The binder covers a mostly helical patch of its target, an antibiotic biosynthesis monooxygenase from Gammaproteobacteria. Small hydrophobic side chains lie beside a few polar and acidic ones, and short stretches of loop complete the surface.

Target sequence: MIYVTAELQIKPEVDLIQAKQQIQTFCSDMESEVGCVQATATYDVEDERRVILWERYQDQAAIEAHFAMPHTQAFIALGLTELVKATNSRF

Starting binder, a nanobody (VHH): EVQLVESGGGLVQAGESLRLSCAASGSSISDLNAGWYRQPPGKQREGVAAILVSGVEVYAESVKGRFAISKANAKNTVYLQMNSLRPEDTAVYYCKVWDPTTEYWGQGTQVTVSS

Predicted structure:
Amino acid sequence: MIYVTAELQIKPEVDLIQAKQQIQTFCSDMESEVGCVQATATYDVEDERRVILWERYQDQAAIEAHFAMPHTQAFIALGLTELVKATNSRF
Amino acid sequence: EVQLVESGGGLVQAGESLRLSCAASGSSISDLNAGWYRQPPGKQREGVAAILVSGVEVYAESVKGRFAISKANAKNTVYLQMNSLRPEDTAVYYCKVWDPTTEYWGQGTQVTVSS
Repeated sequence: MIYVTAELQIKPEVDLIQAKQQIQTFCSDMESEVGCVQATATYDVEDERRVILWERYQDQAAIEAHFAMPHTQAFIALGLTELVKATNSRF
Repeated sequence: EVQLVESGGGLVQAGESLRLSCAASGSSISDLNAGWYRQPPGKQREGVAAILVSGVEVYAESVKGRFAISKANAKNTVYLQMNSLRPEDTAVYYCKVWDPTTEYWGQGTQVTVSS
């Protein structure tokens, strides 16, 4: 099991309600992937434009599959967020 | 344009095996990723197995060691070998093929595993 936290920043020009909807749809699509066990979006209590995605993948192959998905590439192409930091960890 | 037709579903007893086939037409699937998904009764669709163009295979934890995905490019067909079937494997099984911009789905085939 590989745990991932991905910290995203919703861009200031992007509508916050639209961004949250797209992020929620993306998380739902991620959980439909083979080998993605969890994809949960949480928002910083002091700045809702700062997002933490809590992700769990069965293994590295599942992470490779995640980036091969059209929904992943479509979300990136929307350009709603910038990646601040991603951390992969395991026990 | 790719059309996908699943076959091989049916009613089986727990512990038995089935092999699902997904015949593709219209275009070759050699350069596409392929996978199987399932929708259990009253639940959302979930991923079962995938095989990437690179040859990397991914399996849901619940099916590892029991199911095997393969892609026979010469036959333009994707397979799912399902061994040691359990009642919780009961679902409609869907084939999908995709690249980074496009995906195609089959119509689904019912698998029912009785105890």

All structures and outcomes here come from computation, and no affinity has been measured. Residues are numbered sequentially along each chain, without an antibody numbering scheme. Every mutation is in the binder, and each mutant is made from and compared with the running best, initially the starting design.

Problem. What happens when V58I lengthens a side chain in CDR2?

Solution. The mutation is predicted to weaken binding greatly. Binder V58 packs against target V34, A61 and A62, whereas isoleucine no longer touches A62. Also lost are the hydrogen bond from binder S54 to target E64 and the salt bridge from binder K64 to target D59. The extra carbon may push the binder out of a close fit.

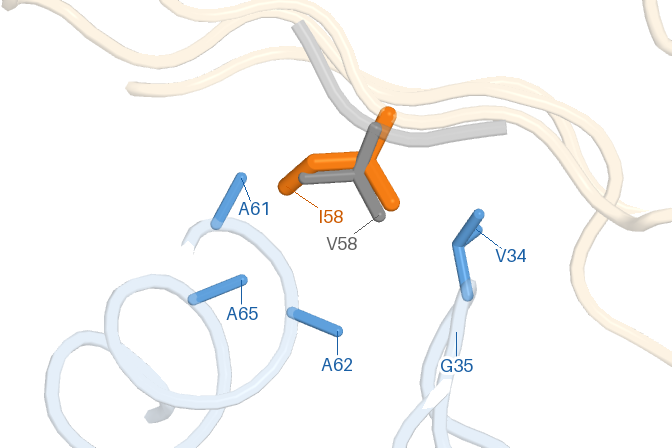
V58I, with the old side chain in gray, the new one in orange, and target V34, G35, A61, A62 and A65 in blue. Throughout, dashed lines are the polar contacts of just the one model drawn; some don't hold up in repeat predictions, and the text doesn't count them.

Problem. How does an aromatic ring fare in CDR2, with L52F?

Solution. It is predicted to be severely damaging. Binder L52 rests against target E64 and A65, but the mutant cannot be placed on the target with confidence. A rigid ring is plausibly too bulky for the space that leucine occupies against the helix.

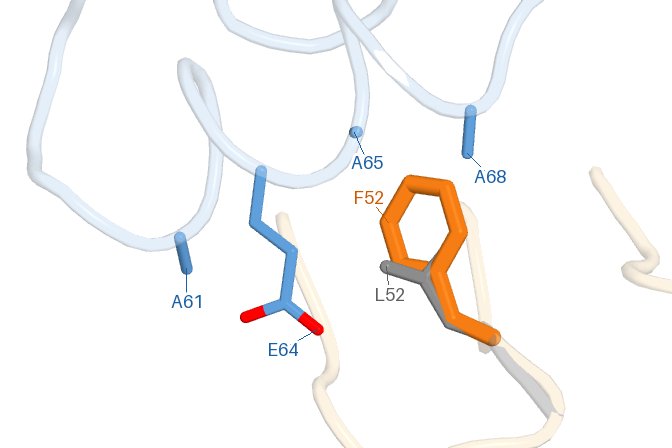
L52F laid onto the earlier design's pose, near target A61, E64, A65 and A68.

Problem. What follows from shrinking a CDR3 side chain with W98V?

Solution. Predicted affinity decreases sharply. Binder W98 hydrogen-bonds to the backbone of target A68 and lies against target M69 and P70. With valine, no reliable complex emerges. Although hydrophobic, it probably lacks the reach and breadth to cover this surface.

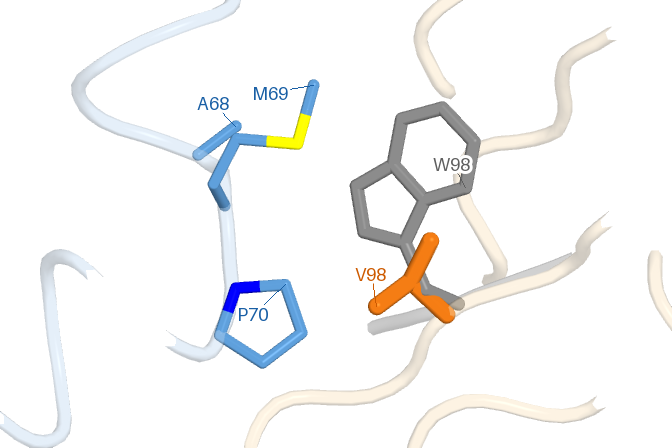
W98V beside target A68, M69 and P70.

Problem. What does exchanging one ring for another, Y59H in CDR2, do?

Solution. This mutant comes out ahead in the prediction and becomes the running best. Binder Y59 only grazes target V34 and Q58, while H59 forms a backbone hydrogen bond to target Q58. Since the bond involves backbone, the smaller ring may help indirectly, by letting the chain settle closer.

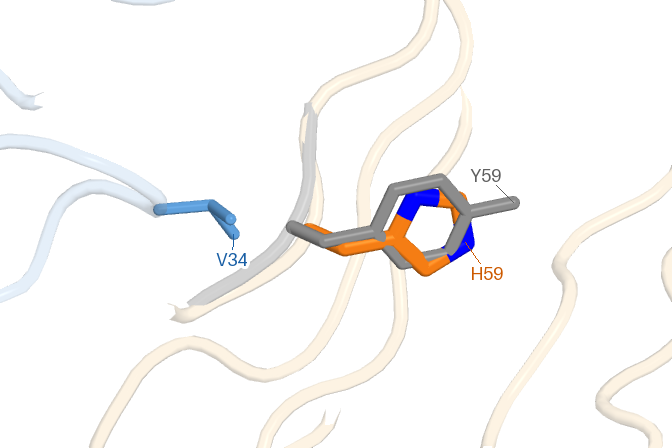
Y59H with target V34.

Problem. How does V58I fare now that the binder carries H59?

Solution. It falls far behind in the prediction. Isoleucine again keeps target V34 and A61 but gives up A62, and new packing between binder E61 and target Q58 does not compensate. The same result in both backgrounds suggests a local limit on size or shape.

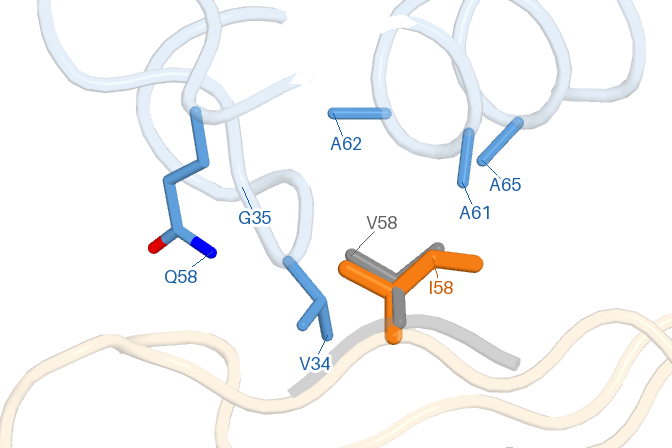
V58I among target V34, G35, Q58, A61, A62 and A65.

Problem. What is the effect of V56L, also in CDR2?

Solution. The mutation is predicted to be strongly damaging. Binder V56 packs on target A61 and E64, but leucine touches only E64. The hydrogen bonds from binder S54 to target E64 and from binder H59 to target Q58 both disappear, as though the longer side chain props the loop away.

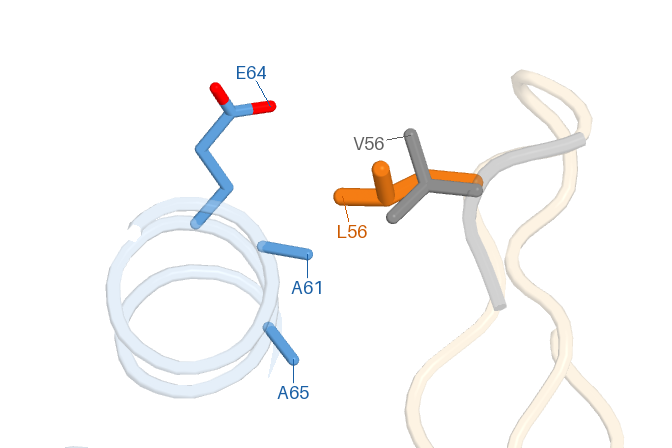
V56L near target A61, E64 and A65.

Problem. V58T keeps roughly the shape of valine but adds polarity. What results?

Solution. Predicted affinity drops steeply. The packing of binder V58 on target V34, A61 and A62 gives way to an uncertain binding pose. A hydroxyl among these nonpolar side chains would probably shed water without finding a partner. Together with isoleucine, this suggests that both size and hydrophobicity matter here.

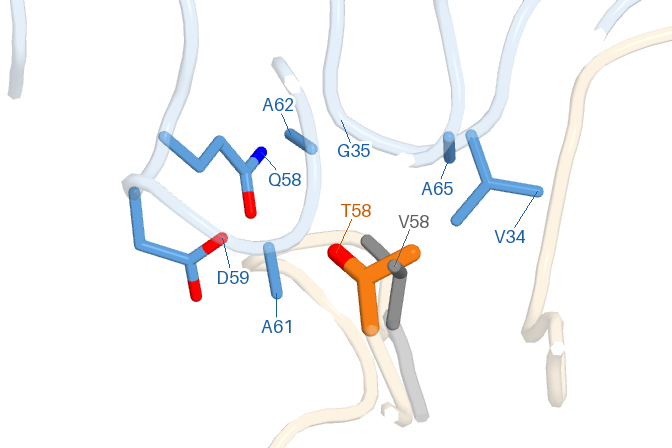
V58T surrounded by target V34, G35, Q58, D59, A61, A62 and A65.

Problem. How does a small polar residue do in CDR3, with W98T?

Solution. It is predicted to weaken binding by a wide margin, and the model finds no dependable pose. Threonine can donate a hydrogen bond, but it is probably too short to reach the backbone of target A68 or cover M69 and P70 as tryptophan does.

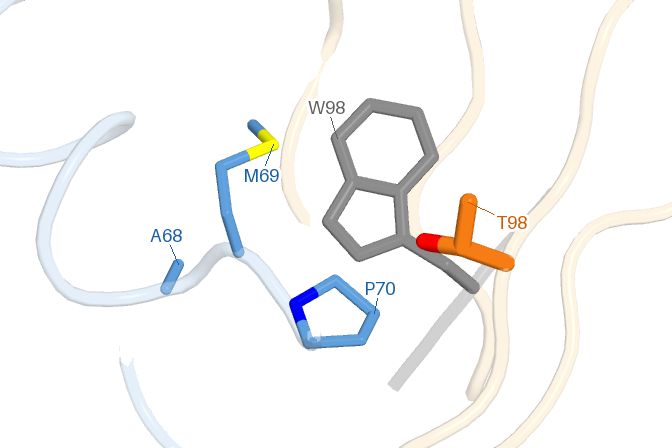
W98T with target A68, M69 and P70.

Problem. What does S54H do in CDR2?

Solution. The mutant comes out behind in the prediction. Binder S54 hydrogen-bonds to target E64, whereas histidine makes no consistent contact with the target. Its ring can also donate a hydrogen bond, but presumably cannot place the donor where the short serine does.

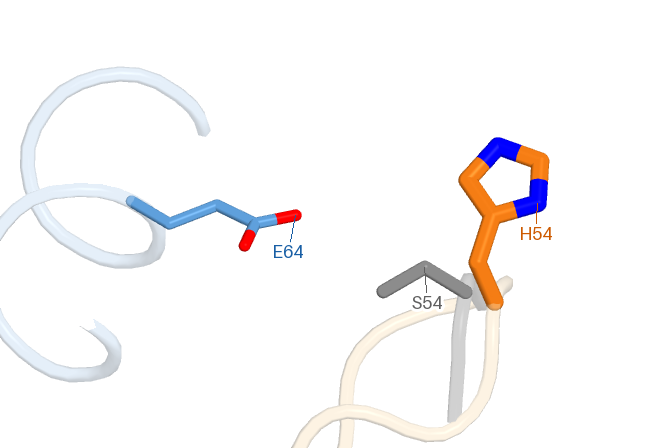
S54H and target E64.

Problem. What comes of removing a CDR2 charge with E57L?

Solution. Predicted affinity decreases greatly. Both glutamate and leucine at binder position 57 merely brush target A61, so the contacts do not explain the loss. An effect on the conformation of the loop is possible, but unproven.

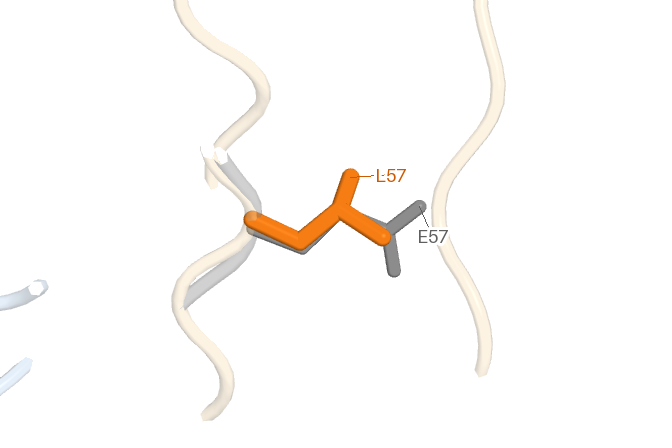
E57L, with no target residue close enough to be drawn.

Problem. How does N33R, which adds a positive charge to CDR1, fare?

Solution. It is predicted to be highly damaging. Binder N33 has only a glancing contact with target A68, yet the arginine mutant has no trustworthy pose. So slight a contact explains little, though a long, charged side chain might crowd the interface.

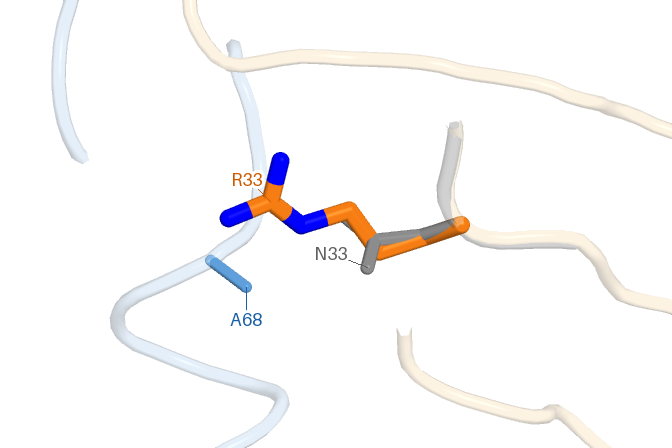
N33R laid onto the earlier design's pose, beside target A68.

Problem. What happens when V56T replaces a methyl with a hydroxyl in CDR2?

Solution. The mutation is predicted to strengthen binding, and it joins H59 in the running best. Binder T56 keeps valine's packing on target A61 and E64 and adds a hydrogen bond to E64. Unlike leucine, threonine preserves the compact shape, and its hydroxyl finds a carboxylate partner, which likely explains why this swap fares differently here than at binder position 58.

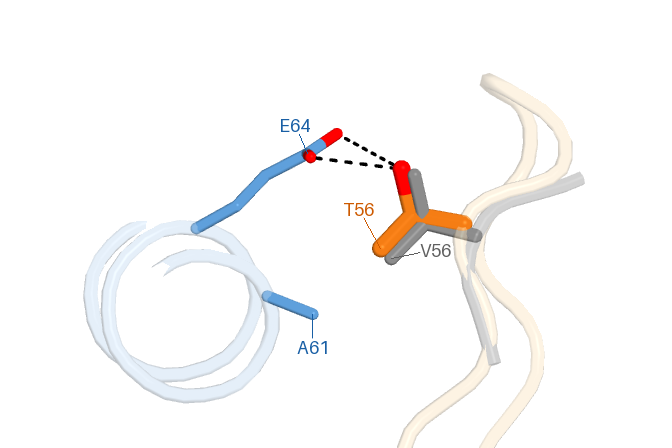
V56T against target A61 and E64.

Problem. What is the effect of shortening an acidic side chain in CDR3 with E103D?

Solution. Predicted affinity decreases. Binder E103 scarcely touches target P70, while aspartate packs against it, so closer contact is not automatically a gain. Holding a charge against the nonpolar proline ring may be costly, though the contacts alone do not settle the cause.

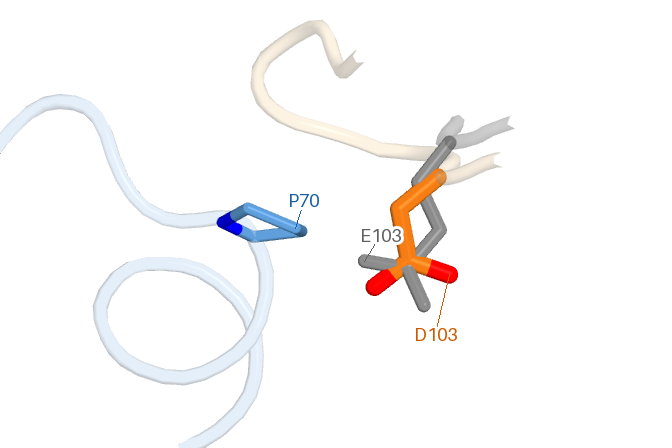
E103D next to target P70.

Problem. How does A50D, which brings a charge into CDR2, turn out?

Solution. It is predicted to be advantageous, and the running best now carries D50, T56 and H59. Aspartate packs on target V34 just as alanine does, and binder E61 gains packing on target Q58. An acid is no obvious partner for valine and forms no salt bridge with the target, so the gain may reflect a small shift in how the binder sits.

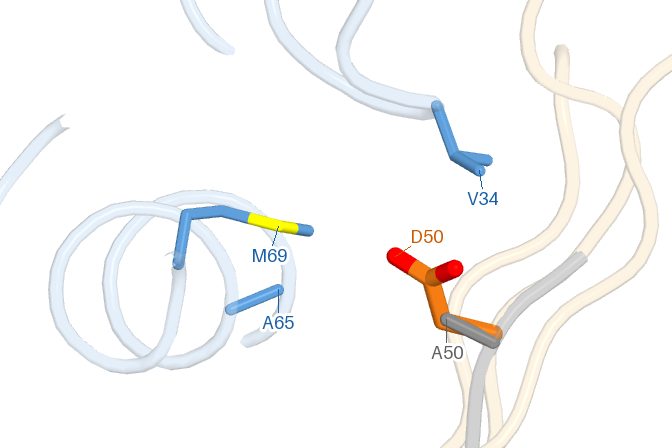
A50D near target V34, A65 and M69.

Problem. What does W98F, a change to a smaller ring in CDR3, do?

Solution. It is predicted to be tolerated, with about the same result, and the running best keeps W98. Phenylalanine loses the hydrogen bond to the backbone of target A68 but packs on A68, M69 and P70, while binder E103 also settles against P70. Set beside valine and threonine, this suggests that a broad aromatic face matters more than the hydrogen bond.

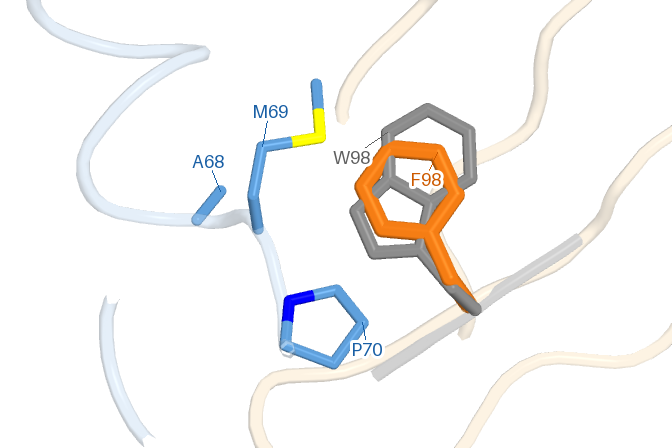
W98F against target A68, M69 and P70.

Problem. L52N puts a polar side chain of similar size into CDR2. What follows?

Solution. The mutant lands far behind in the prediction. Leucine's packing on target E64 and A65 vanishes, and asparagine holds no lasting contact. Binder S54 and T56 lose their hydrogen bonds to target E64, and T56 also leaves target A61. Leucine seems to seat this loop through a hydrophobic fit that neither asparagine nor phenylalanine reproduces.

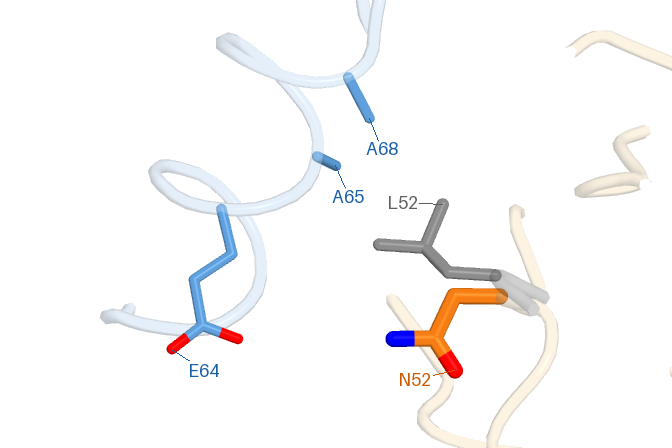
L52N with target E64, A65 and A68.

Problem. How does a large aromatic residue fare in CDR2, with D50Y?

Solution. It is predicted to weaken binding, so D50 stays. Where aspartate packs only on target V34, tyrosine also reaches target A65 and M69 and hydrogen-bonds to the V34 backbone. Binder P100 gains packing on target Q73, but framework residue Y37 of the binder loses target V34. The ring may win its contacts by disturbing a better existing fit.

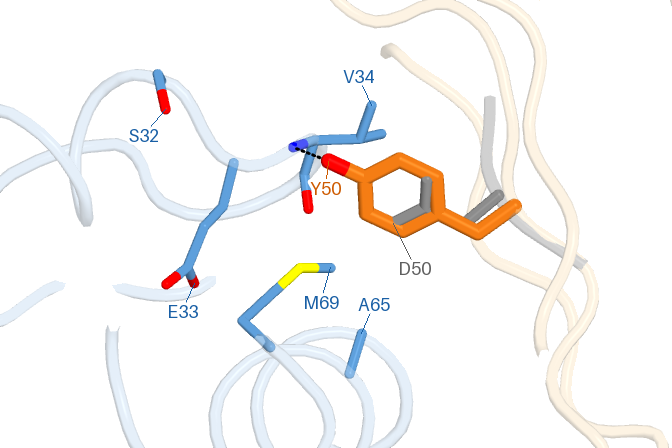
D50Y among target S32, E33, V34, A65 and M69.

The best design overall combines A50D, V56T and Y59H. It comes out far ahead of the starting design in the prediction, and its interface is modelled with confidence.

Final sequence: EVQLVESGGGLVQAGESLRLSCAASGSSISDLNAGWYRQPPGKQREGVADILVSGTEVHAESVKGRFAISKANAKNTVYLQMNSLRPEDTAVYYCKVWDPTTEYWGQGTQVTVSS

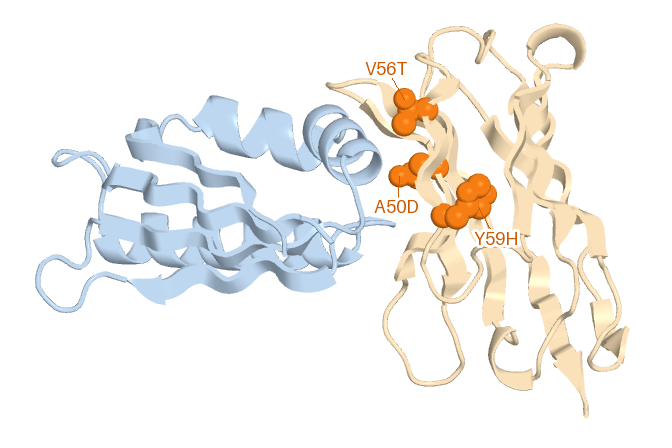
The whole final complex, with the target in pale blue, the binder in pale orange and the side chains that differ from the start as orange spheres.

Against this target, the predictions favor a close-fitting CDR2 supported by an aromatic residue in CDR3. Binder position 58 does best with valine against target V34, A61 and A62, and position 52 with leucine against target E64 and A65. Short hydroxyl side chains, binder S54 and T56, suit the carboxylate of target E64. Binder position 98 needs a broad ring, tryptophan or phenylalanine, over target A68, M69 and P70. Binder Y37 and D50 flank target V34, with aspartate preferred to alanine or tyrosine for reasons that remain unclear, while binder H59 and E61 engage target Q58 through backbone hydrogen bonds.

The predictions disfavor extra bulk at binder positions 52, 54, 56 and 58, polar replacements at 52 and 58, and small side chains at 98. They also favor retaining binder N33, E57 and E103, where the replacements tried are predicted to weaken binding even though the original residues hardly touch the target.